# Design review: a minibinder against a Filifactor alocis DUF3783 protein

The target is a DUF3783 domain-containing protein from Filifactor alocis.

Target sequence: MKKILLNGIDGIREDEIISTLKYFNLDQYASKITSSDLNQKVGYCLGIDGYVKENHNFSQDVSKIEFVFLAGLDRESVMNIINYMREHDIKRPIFSMITPTNIDWILGNLIEDVYEEHLMMTQGGESGK

Starting binder sequence: MLEELIEDLAEAVREARRYLYENLGDSPSDFEEAEYRIEEAKEKAEIIKSEELDDRHFRQVIYLISELLDIIDEFKRRQ

Backbone model:
Amino acid sequence: MKKILLNGIDGIREDEIISTLKYFNLDQYASKITSSDLNQKVGYCLGIDGYVKENHNFSQDVSKIEFVFLAGLDRESVMNIINYMREHDIKRPIFSMITPTNIDWILGNLIEDVYEEHLMMTQGGESGK
Amino acid sequence: MLEELIEDLAEAVREARRYLYENLGDSPSDFEEAEYRIEEAKEKAEIIKSEELDDRHFRQVIYLISELLDIIDEFKRRQ
Repeated sequence: MKKILLNGIDGIREDEIISTLKYFNLDQYASKITSSDLNQKVGYCLGIDGYVKENHNFSQDVSKIEFVFLAGLDRESVMNIINYMREHDIKRPIFSMITPTNIDWILGNLIEDVYEEHLMMTQGGESGK
Repeated sequence: MLEELIEDLAEAVREARRYLYENLGDSPSDFEEAEYRIEEAKEKAEIIKSEELDDRHFRQVIYLISELLDIIDEFKRRQ
């Protein structure tokens, strides 16, 4: 149903993100991605029927990528979360929503792909950011 | 078509940021250019809001709109 998966969010950042989710009554749906989750399809990590544990070889280090995966939230709710963060000077992580396509991705590969796209969008006039 | 609109929004946001943060000095023309690029970005964002977005496009748009709102806030602070 509703699920929020957190990657690369620890310490003060965890406090900020969880407080944001709590403001919207969403913190109960949040959980941290484990290293084993990175080797599974998104659908398995979400507990969706028909997804079984698989054996994949994701080995890249994504521990520093602040990534928040959202399932079962409407877009207005996602926009409200982002606006709250902006108004409170909370740095926004990279957000991604479930789709019929990305549900079948290996979670680690999805995080990498989204991060690379984010870098491409943000570096169109400044080297290194 | 939609990808083109998102690319146009991204460029407008980058240009607004450039004129506001990197070029803005004592020159009124840089401030006017930042304002123009902000309005351009707002127009593109409104067009995109009327589109049906998949997750990849929604992710891109949500980021760009967040950046645009930060730029608008800074522009207002500097007036």

All structures and binding outcomes described here are computational predictions, not measurements.

## 1. D73E

Predicted affinity decreases with D73E, and the starting design remains the parent. Asp73, in the binder's third helix, forms a salt bridge with target Arg86. Glutamate keeps the charge, yet the variant cannot be placed reliably, suggesting that side-chain length matters here.

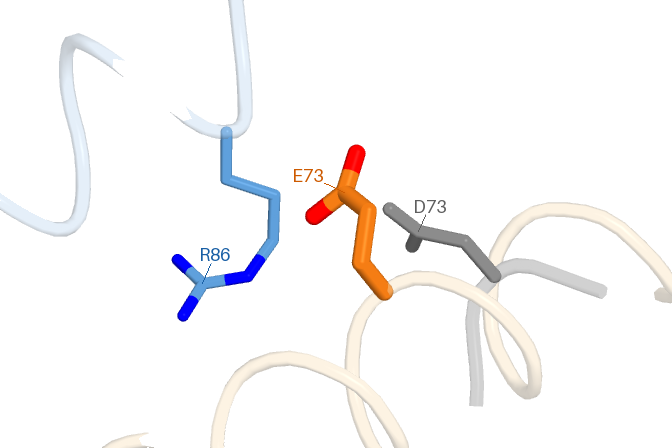
D73E near target Arg86, with the old side chain gray, the new one orange and target residues blue. Here and below, any dashes link polar atoms that lie close in one sampled model; the text counts only contacts that most of the models share.

## 2. S66D

S66D, also in helix 3, is computed to be favorable, and this variant becomes the parent. The serine's hydrogen bond to Arg92, in a target loop, becomes a salt bridge. The binder shifts and gives up some contacts, including its Asp70 bridge to the same arginine, but the new charge pair apparently outweighs them.

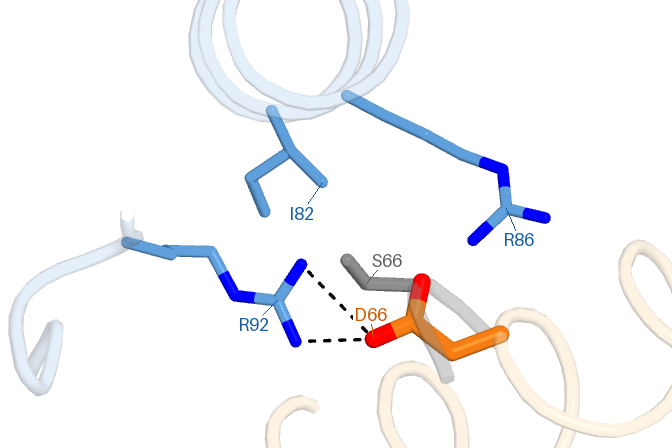
S66D with target Ile82, Arg86 and Arg92.

## 3. D55Y and D70K

Together, D55Y and D70K lower predicted affinity sharply and are dropped. In the parent's helix 3, Asp55 hydrogen-bonds to target Ser96 and the Met97 backbone, while Asp70 pairs with target Arg86. The variant has no dependable binding mode. Tyrosine may be too bulky, or lysine may repel the arginine.

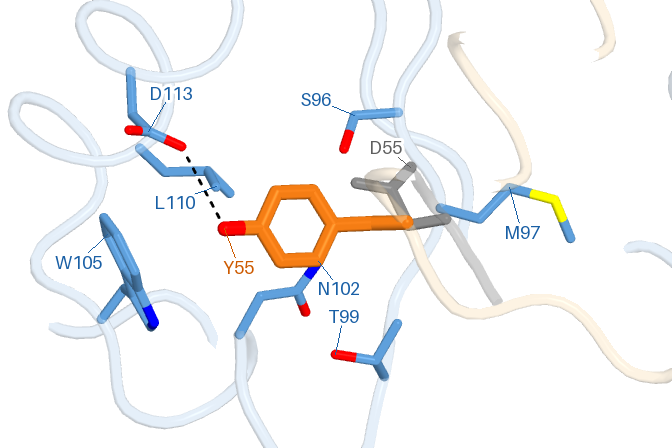
D55Y with target Ser96, Met97, Thr99 and nearby residues.

## 4. D70E

Predicted affinity is much lower with D70E alone, so the parent stays. The Asp70 salt bridge to target Arg86 gives way to an uncertain pose. Since the charge is preserved, the extra length or flexibility is the likely problem.

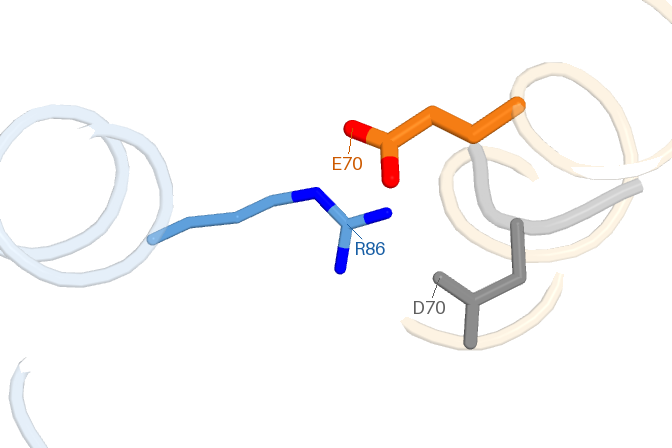
D70E near target Arg86, with the variant laid onto the parent's pose.

## 5. D55A

D55A is computed to be unfavorable and is not kept. Alanine still touches target Met97 but cannot make the aspartate's hydrogen bonds to that strand. The binder moves and gains contacts elsewhere, including some from helix 1, which evidently do not replace this polar anchor.

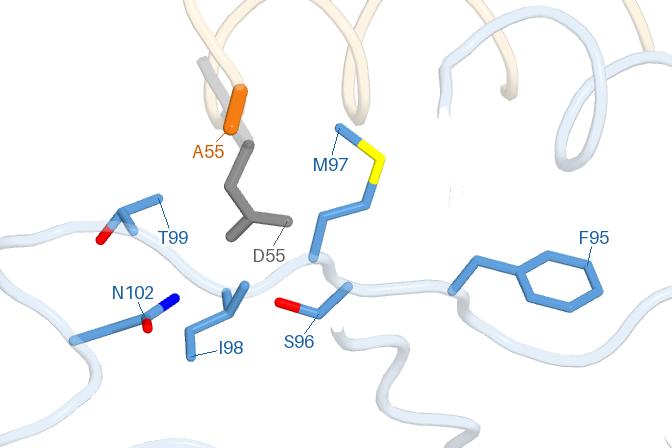
D55A beside the target stretch from Phe95 to Thr99, and Asn102.

## 6. F58M and R59F

Predicted affinity decreases greatly with F58M and R59F, both in helix 3, and neither is retained. Binder Phe58 lies against target Arg75, Val78, Met79, Ile82 and Met97, whereas methionine reaches only Arg75. At 59, arginine's salt bridge to target Glu117 and contact with Val114 are lost, and the new ring occupies much of Phe58's former patch. Binder Asp55 also loses its hydrogen bonds to the strand. The added hydrophobic contact seems to come at the expense of polar pairing.

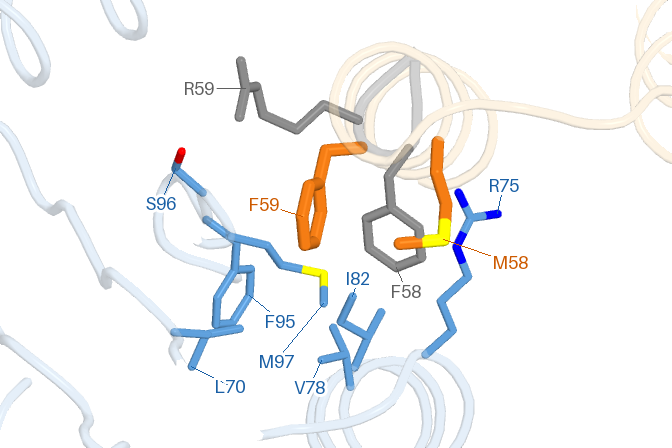
R59F and F58M with target Arg75, Val78, Ile82, Phe95, Ser96 and Met97.

## 7. D55Y and Y63H

Combining D55Y with Y63H is computed to be strongly unfavorable, leaving the parent unchanged. Tyr63, in binder helix 3, hydrogen-bonds to target His118 and rests against Met121 and Thr122. The mutations shorten this side chain and remove the Asp55 carboxylate from the target strand. No trustworthy pose emerges, and their effects cannot be separated.

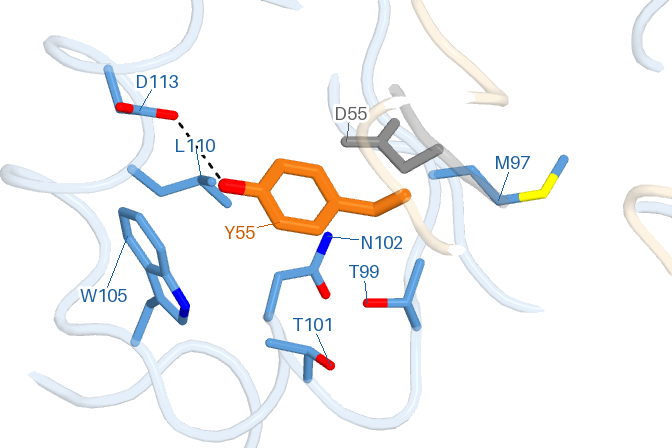
D55Y with target Met97, Thr99, Thr101 and nearby residues.

## 8. R56D and R59D

With R56D and R59D, predicted affinity increases, and the variant becomes the parent. Both helix 3 arginines give up salt bridges to target Glu117. Asp56 only grazes target Thr99, but in the shifted pose Asp59 takes over Asp55's hydrogen bonds to target Ser96 and the Met97 backbone. In helix 1, binder Ala10 meets target Met121, and Arg14 hydrogen-bonds to the backbone of Met120 and Met121. This new seating may explain the gain, though neither mutation is tested alone.

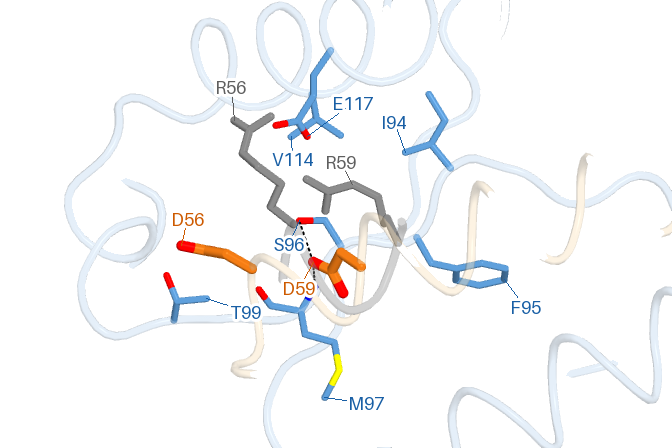
R59D and R56D with target Ser96, Met97, Thr99, Val114 and Glu117.

## 9. D59E and D70E

The pair D59E and D70E gives a much lower predicted affinity and is discarded. In the parent, Asp59 holds the target strand, and Asp70 bridges target Arg86 and Arg92. Lengthening both leaves the placement unresolved. D70E is damaging by itself in variant 4, so this says little about Glu59.

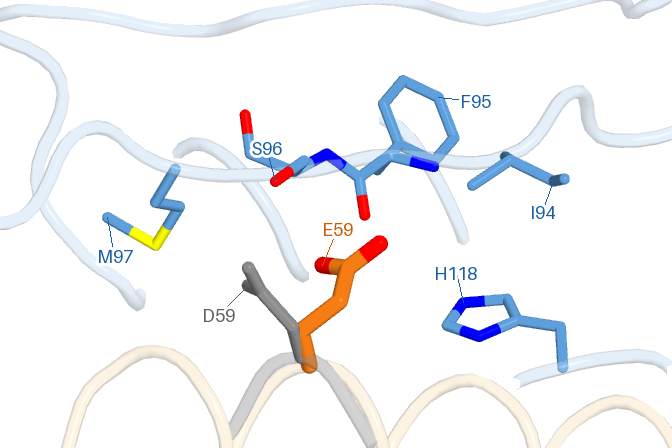
D59E near target Phe95, Ser96, Met97 and His118, with the variant laid onto the parent's pose.

## 10. D55E and D66S

Predicted affinity decreases steeply with D55E and D66S, so the parent is kept. Binder Asp55 now pairs with target Arg75, while glutamate merely touches Thr99. Ser66 hydrogen-bonds to target Arg92 but lacks the aspartate's salt bridges to Arg86 and Arg92. Binder Lys76 also comes close to the like-charged Arg86. Poorer charge matching is a plausible cause, consistent with variant 2.

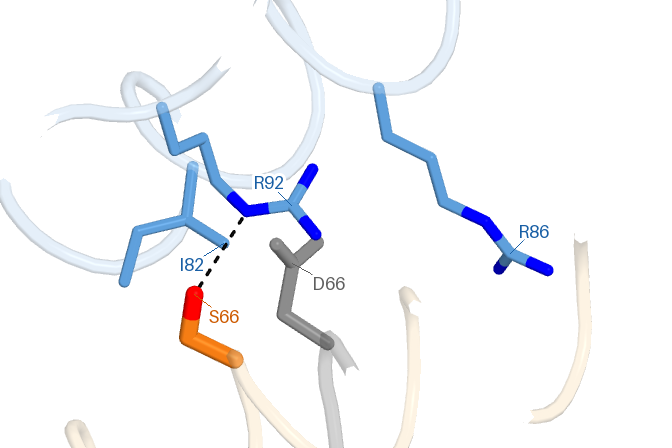
D66S with target Ile82, Arg86 and Arg92.

## 11. F58M and Y63H

F58M with Y63H is computed to be highly unfavorable and is not carried forward. Met58 keeps the phenylalanine's contacts with target Arg75 and Met97 but misses Val78 and Met79. Position 63 leaves target His118 and Thr122 to hydrogen-bond with the Phe95 backbone. As the binder shifts, its Ala10 and Arg14 lose their hold on target Met120 and Met121. Reduced hydrophobic coverage may contribute, but neither mutation is isolated.

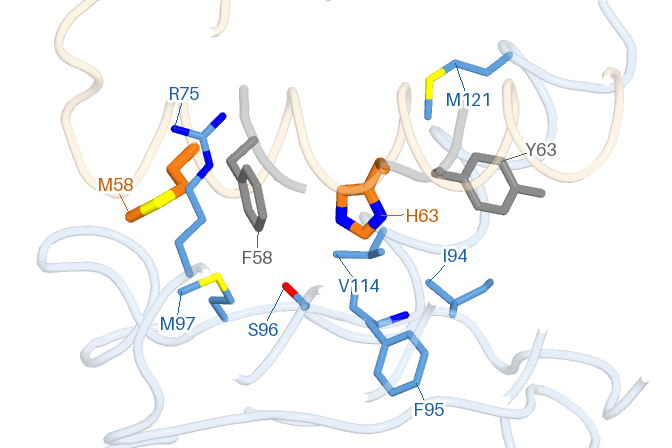
F58M and Y63H with target Arg75, Phe95, Met97, Val114 and Met121.

## 12. F58W

For F58W, predicted affinity is far lower, and the parent stands. Tryptophan touches the same target residues as phenylalanine, so local contacts do not explain the result. The larger ring may displace the binder, whose Ala10 and Arg17 lose touch with target Met121 and Gln123, respectively.

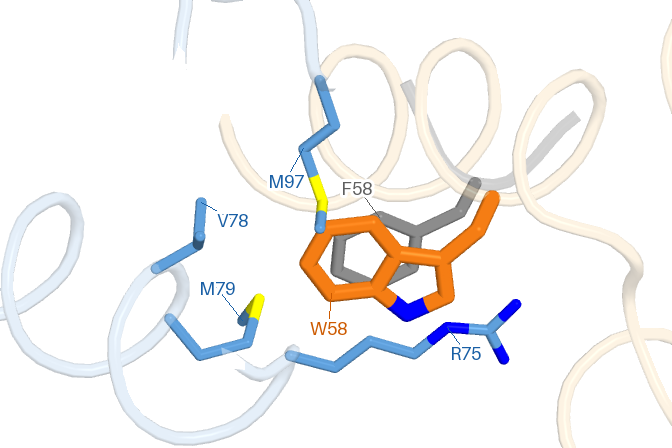
F58W with target Arg75, Val78, Met79 and Met97.

## 13. D73Y

D73Y brings a large decrease in predicted affinity and is set aside. The salt bridge to target Arg86 disappears, and tyrosine finds no lasting contact. Taken with variant 1, this suggests that the position needs both negative charge and a short side chain.

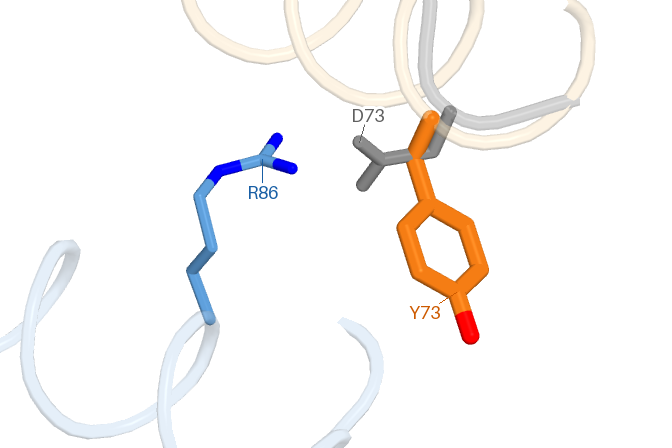
D73Y near target Arg86.

## 14. D59E and I62Q

Predicted affinity is much lower with D59E and I62Q, and both are dropped. Ile62, in binder helix 3, sits against target Met79 and Ile82. Glutamine is polar for such a greasy surface, and Glu59 may overreach the strand that Asp59 hydrogen-bonds to. With the pose uncertain, either could be responsible.

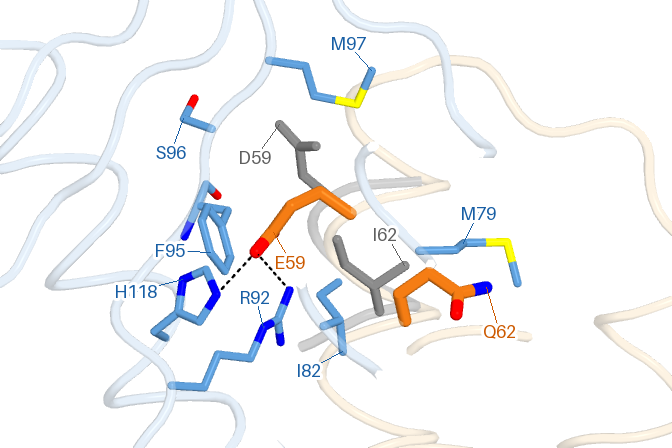
D59E and I62Q with target Met79, Ile82, Ser96, Met97 and nearby residues.

## 15. L64T and D73E

The combination of L64T and D73E is computed to be very unfavorable, and the parent is retained. Leu64, in binder helix 3, contacts target Met121, while Asp73 pairs with Arg86. The variant has no well-defined placement. Threonine offers less nonpolar surface and suits helices less well, but Glu73 is already a liability in variant 1.

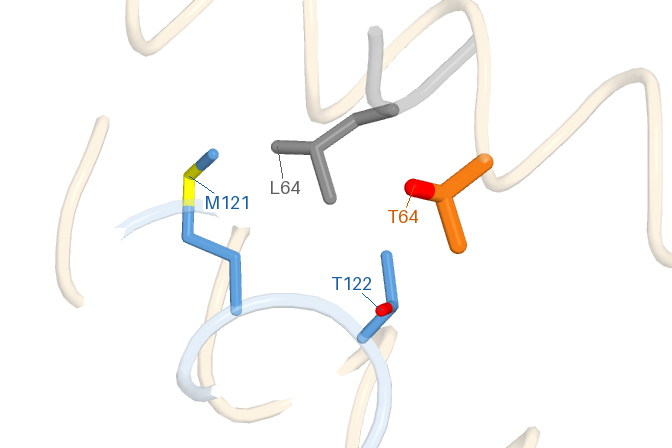
L64T near target Met121 and Thr122, with the variant laid onto the parent's pose.

## 16. D56Q and D66E

D56Q and D66E together decrease predicted affinity greatly and are not adopted. The variant cannot be positioned with confidence. In the parent, Asp56 only brushes target Thr99, whereas Asp66 engages both Arg86 and Arg92. That makes the longer acid at 66 the likelier cause, although it is not tested separately.

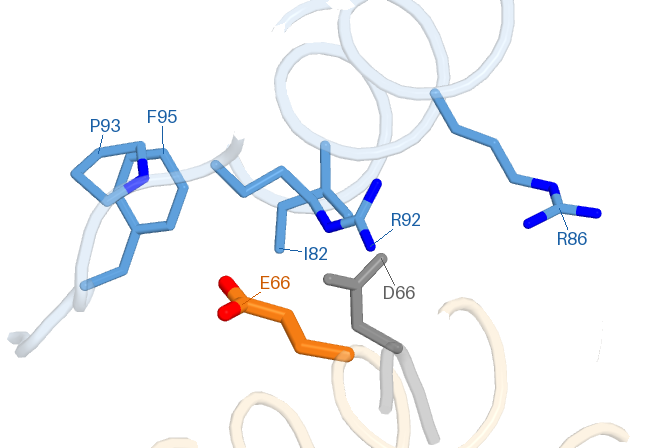
D66E with target Ile82, Arg86, Arg92, Pro93 and Phe95.

## 17. R17Y

Predicted affinity is far lower for R17Y, so the parent stays. Arg17, in binder helix 1, lies against target Gln123, and with tyrosine the complex has no reliable pose. That modest contact does not readily explain so large a loss.

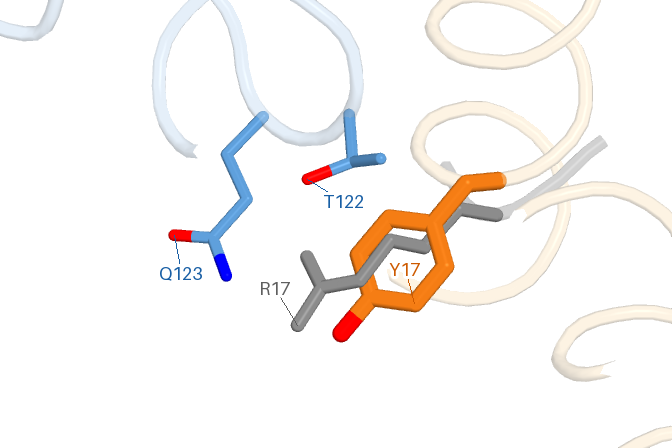
R17Y near target Thr122 and Gln123, with the variant laid onto the parent's pose.

## 18. E67M and L69V

E67M and L69V, both in helix 3, are computed to be unfavorable and are left behind. Position 67 moves its contact from target Thr122 to Met121, and valine still touches Arg86 as leucine does. Elsewhere, binder Arg14 and Asp66 lose backbone hydrogen bonds with target Met120 and Arg86, respectively, and Arg17 leaves Gln123. These indirect losses may outweigh the new methionine contact.

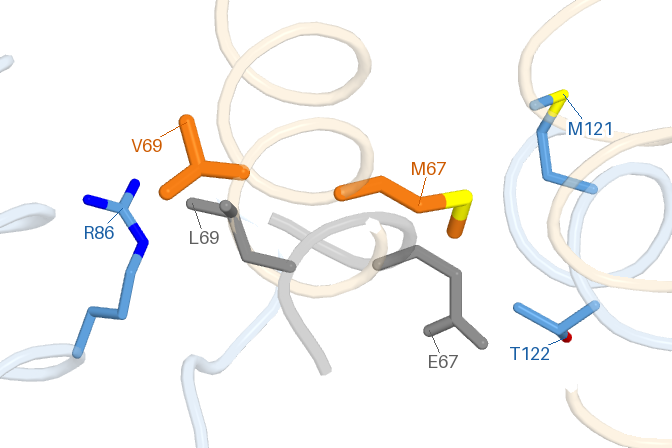
E67M and L69V with target Arg86, Met121 and Thr122.

## 19. E51Q and Y63R

Predicted affinity is higher with E51Q and Y63R, and both are carried forward. Position 51, in a binder loop, makes no persistent target contact before or after. Arg63 trades tyrosine's contacts with target His118 and Thr122 for a hydrogen bond to the Phe95 backbone, contact with Phe95 and Val114, and a salt bridge to Glu117. The binder shifts, giving up the Ala10 contact and Arg14 backbone bonds while its Asp56 gains hydrogen bonds to target Thr99 and Thr101.

Histidine also reaches the Phe95 backbone in variant 11, so arginine's length and charge may be what count. An effect of E51Q cannot be excluded.

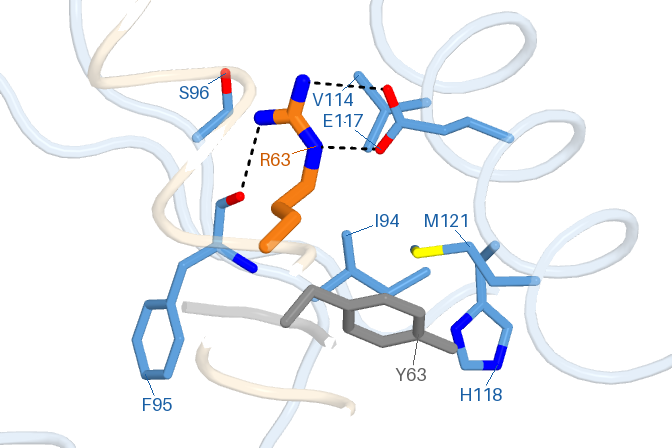
Y63R with target Phe95, Val114, Glu117, His118 and Met121.

## The resulting design

Variant 19 is the best overall, carrying E51Q, R56D, R59D, Y63R and S66D. Its predicted affinity is much higher than the starting design's, and its interface is modelled with confidence.

Final binder sequence: MLEELIEDLAEAVREARRYLYENLGDSPSDFEEAEYRIEEAKEKAEIIKSQELDDDHFDQVIRLIDELLDIIDEFKRRQ

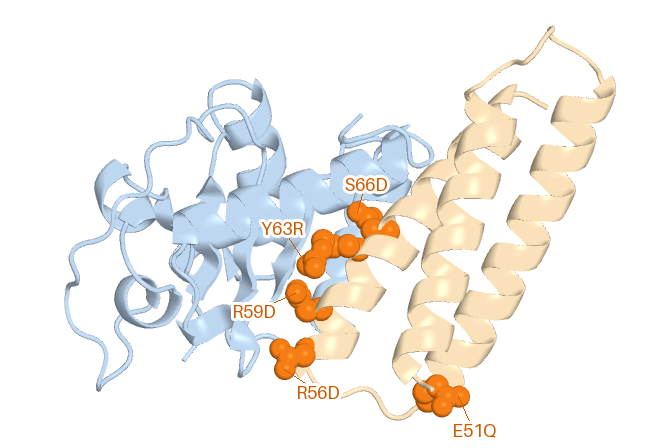
The final complex, with the target pale blue, the binder pale orange and side chains that differ from the start as orange spheres.

## What the predictions favor

Binder helix 3 carries most of the interface, and the predictions favor short acids along it. Asp66 pairs with target Arg92, Asp73 with Arg86 and Asp55 with Arg75. Asp59 hydrogen-bonds to target Ser96 and the Met97 backbone, and Asp56 to Thr99 and Thr101. Asp70 also appears worth keeping, although it has no steady contact in the final model. Position 63 seems to suit a long, positive side chain that spans target Phe95, Val114 and Glu117.

The favored design keeps nonpolar side chains between these charges: Phe58 against target Arg75 and Met97, Ile62 against Met79 and Ile82, Leu64 against Met121, and Leu69 along Arg86. From helix 1, Arg14 and Arg17 reach target Met121 and Thr122.

The predictions argue against replacing interface aspartates with glutamate. Every variant containing such a swap fares worse, although only those at 70 and 73 are tested alone. They also disfavor tryptophan at 58, tyrosine at 17 or 73, and removing an acid that anchors the target strand or pairs with its arginines. Met58, His63 and Tyr55 appear only in unfavorable pairs, so the case against each is less direct.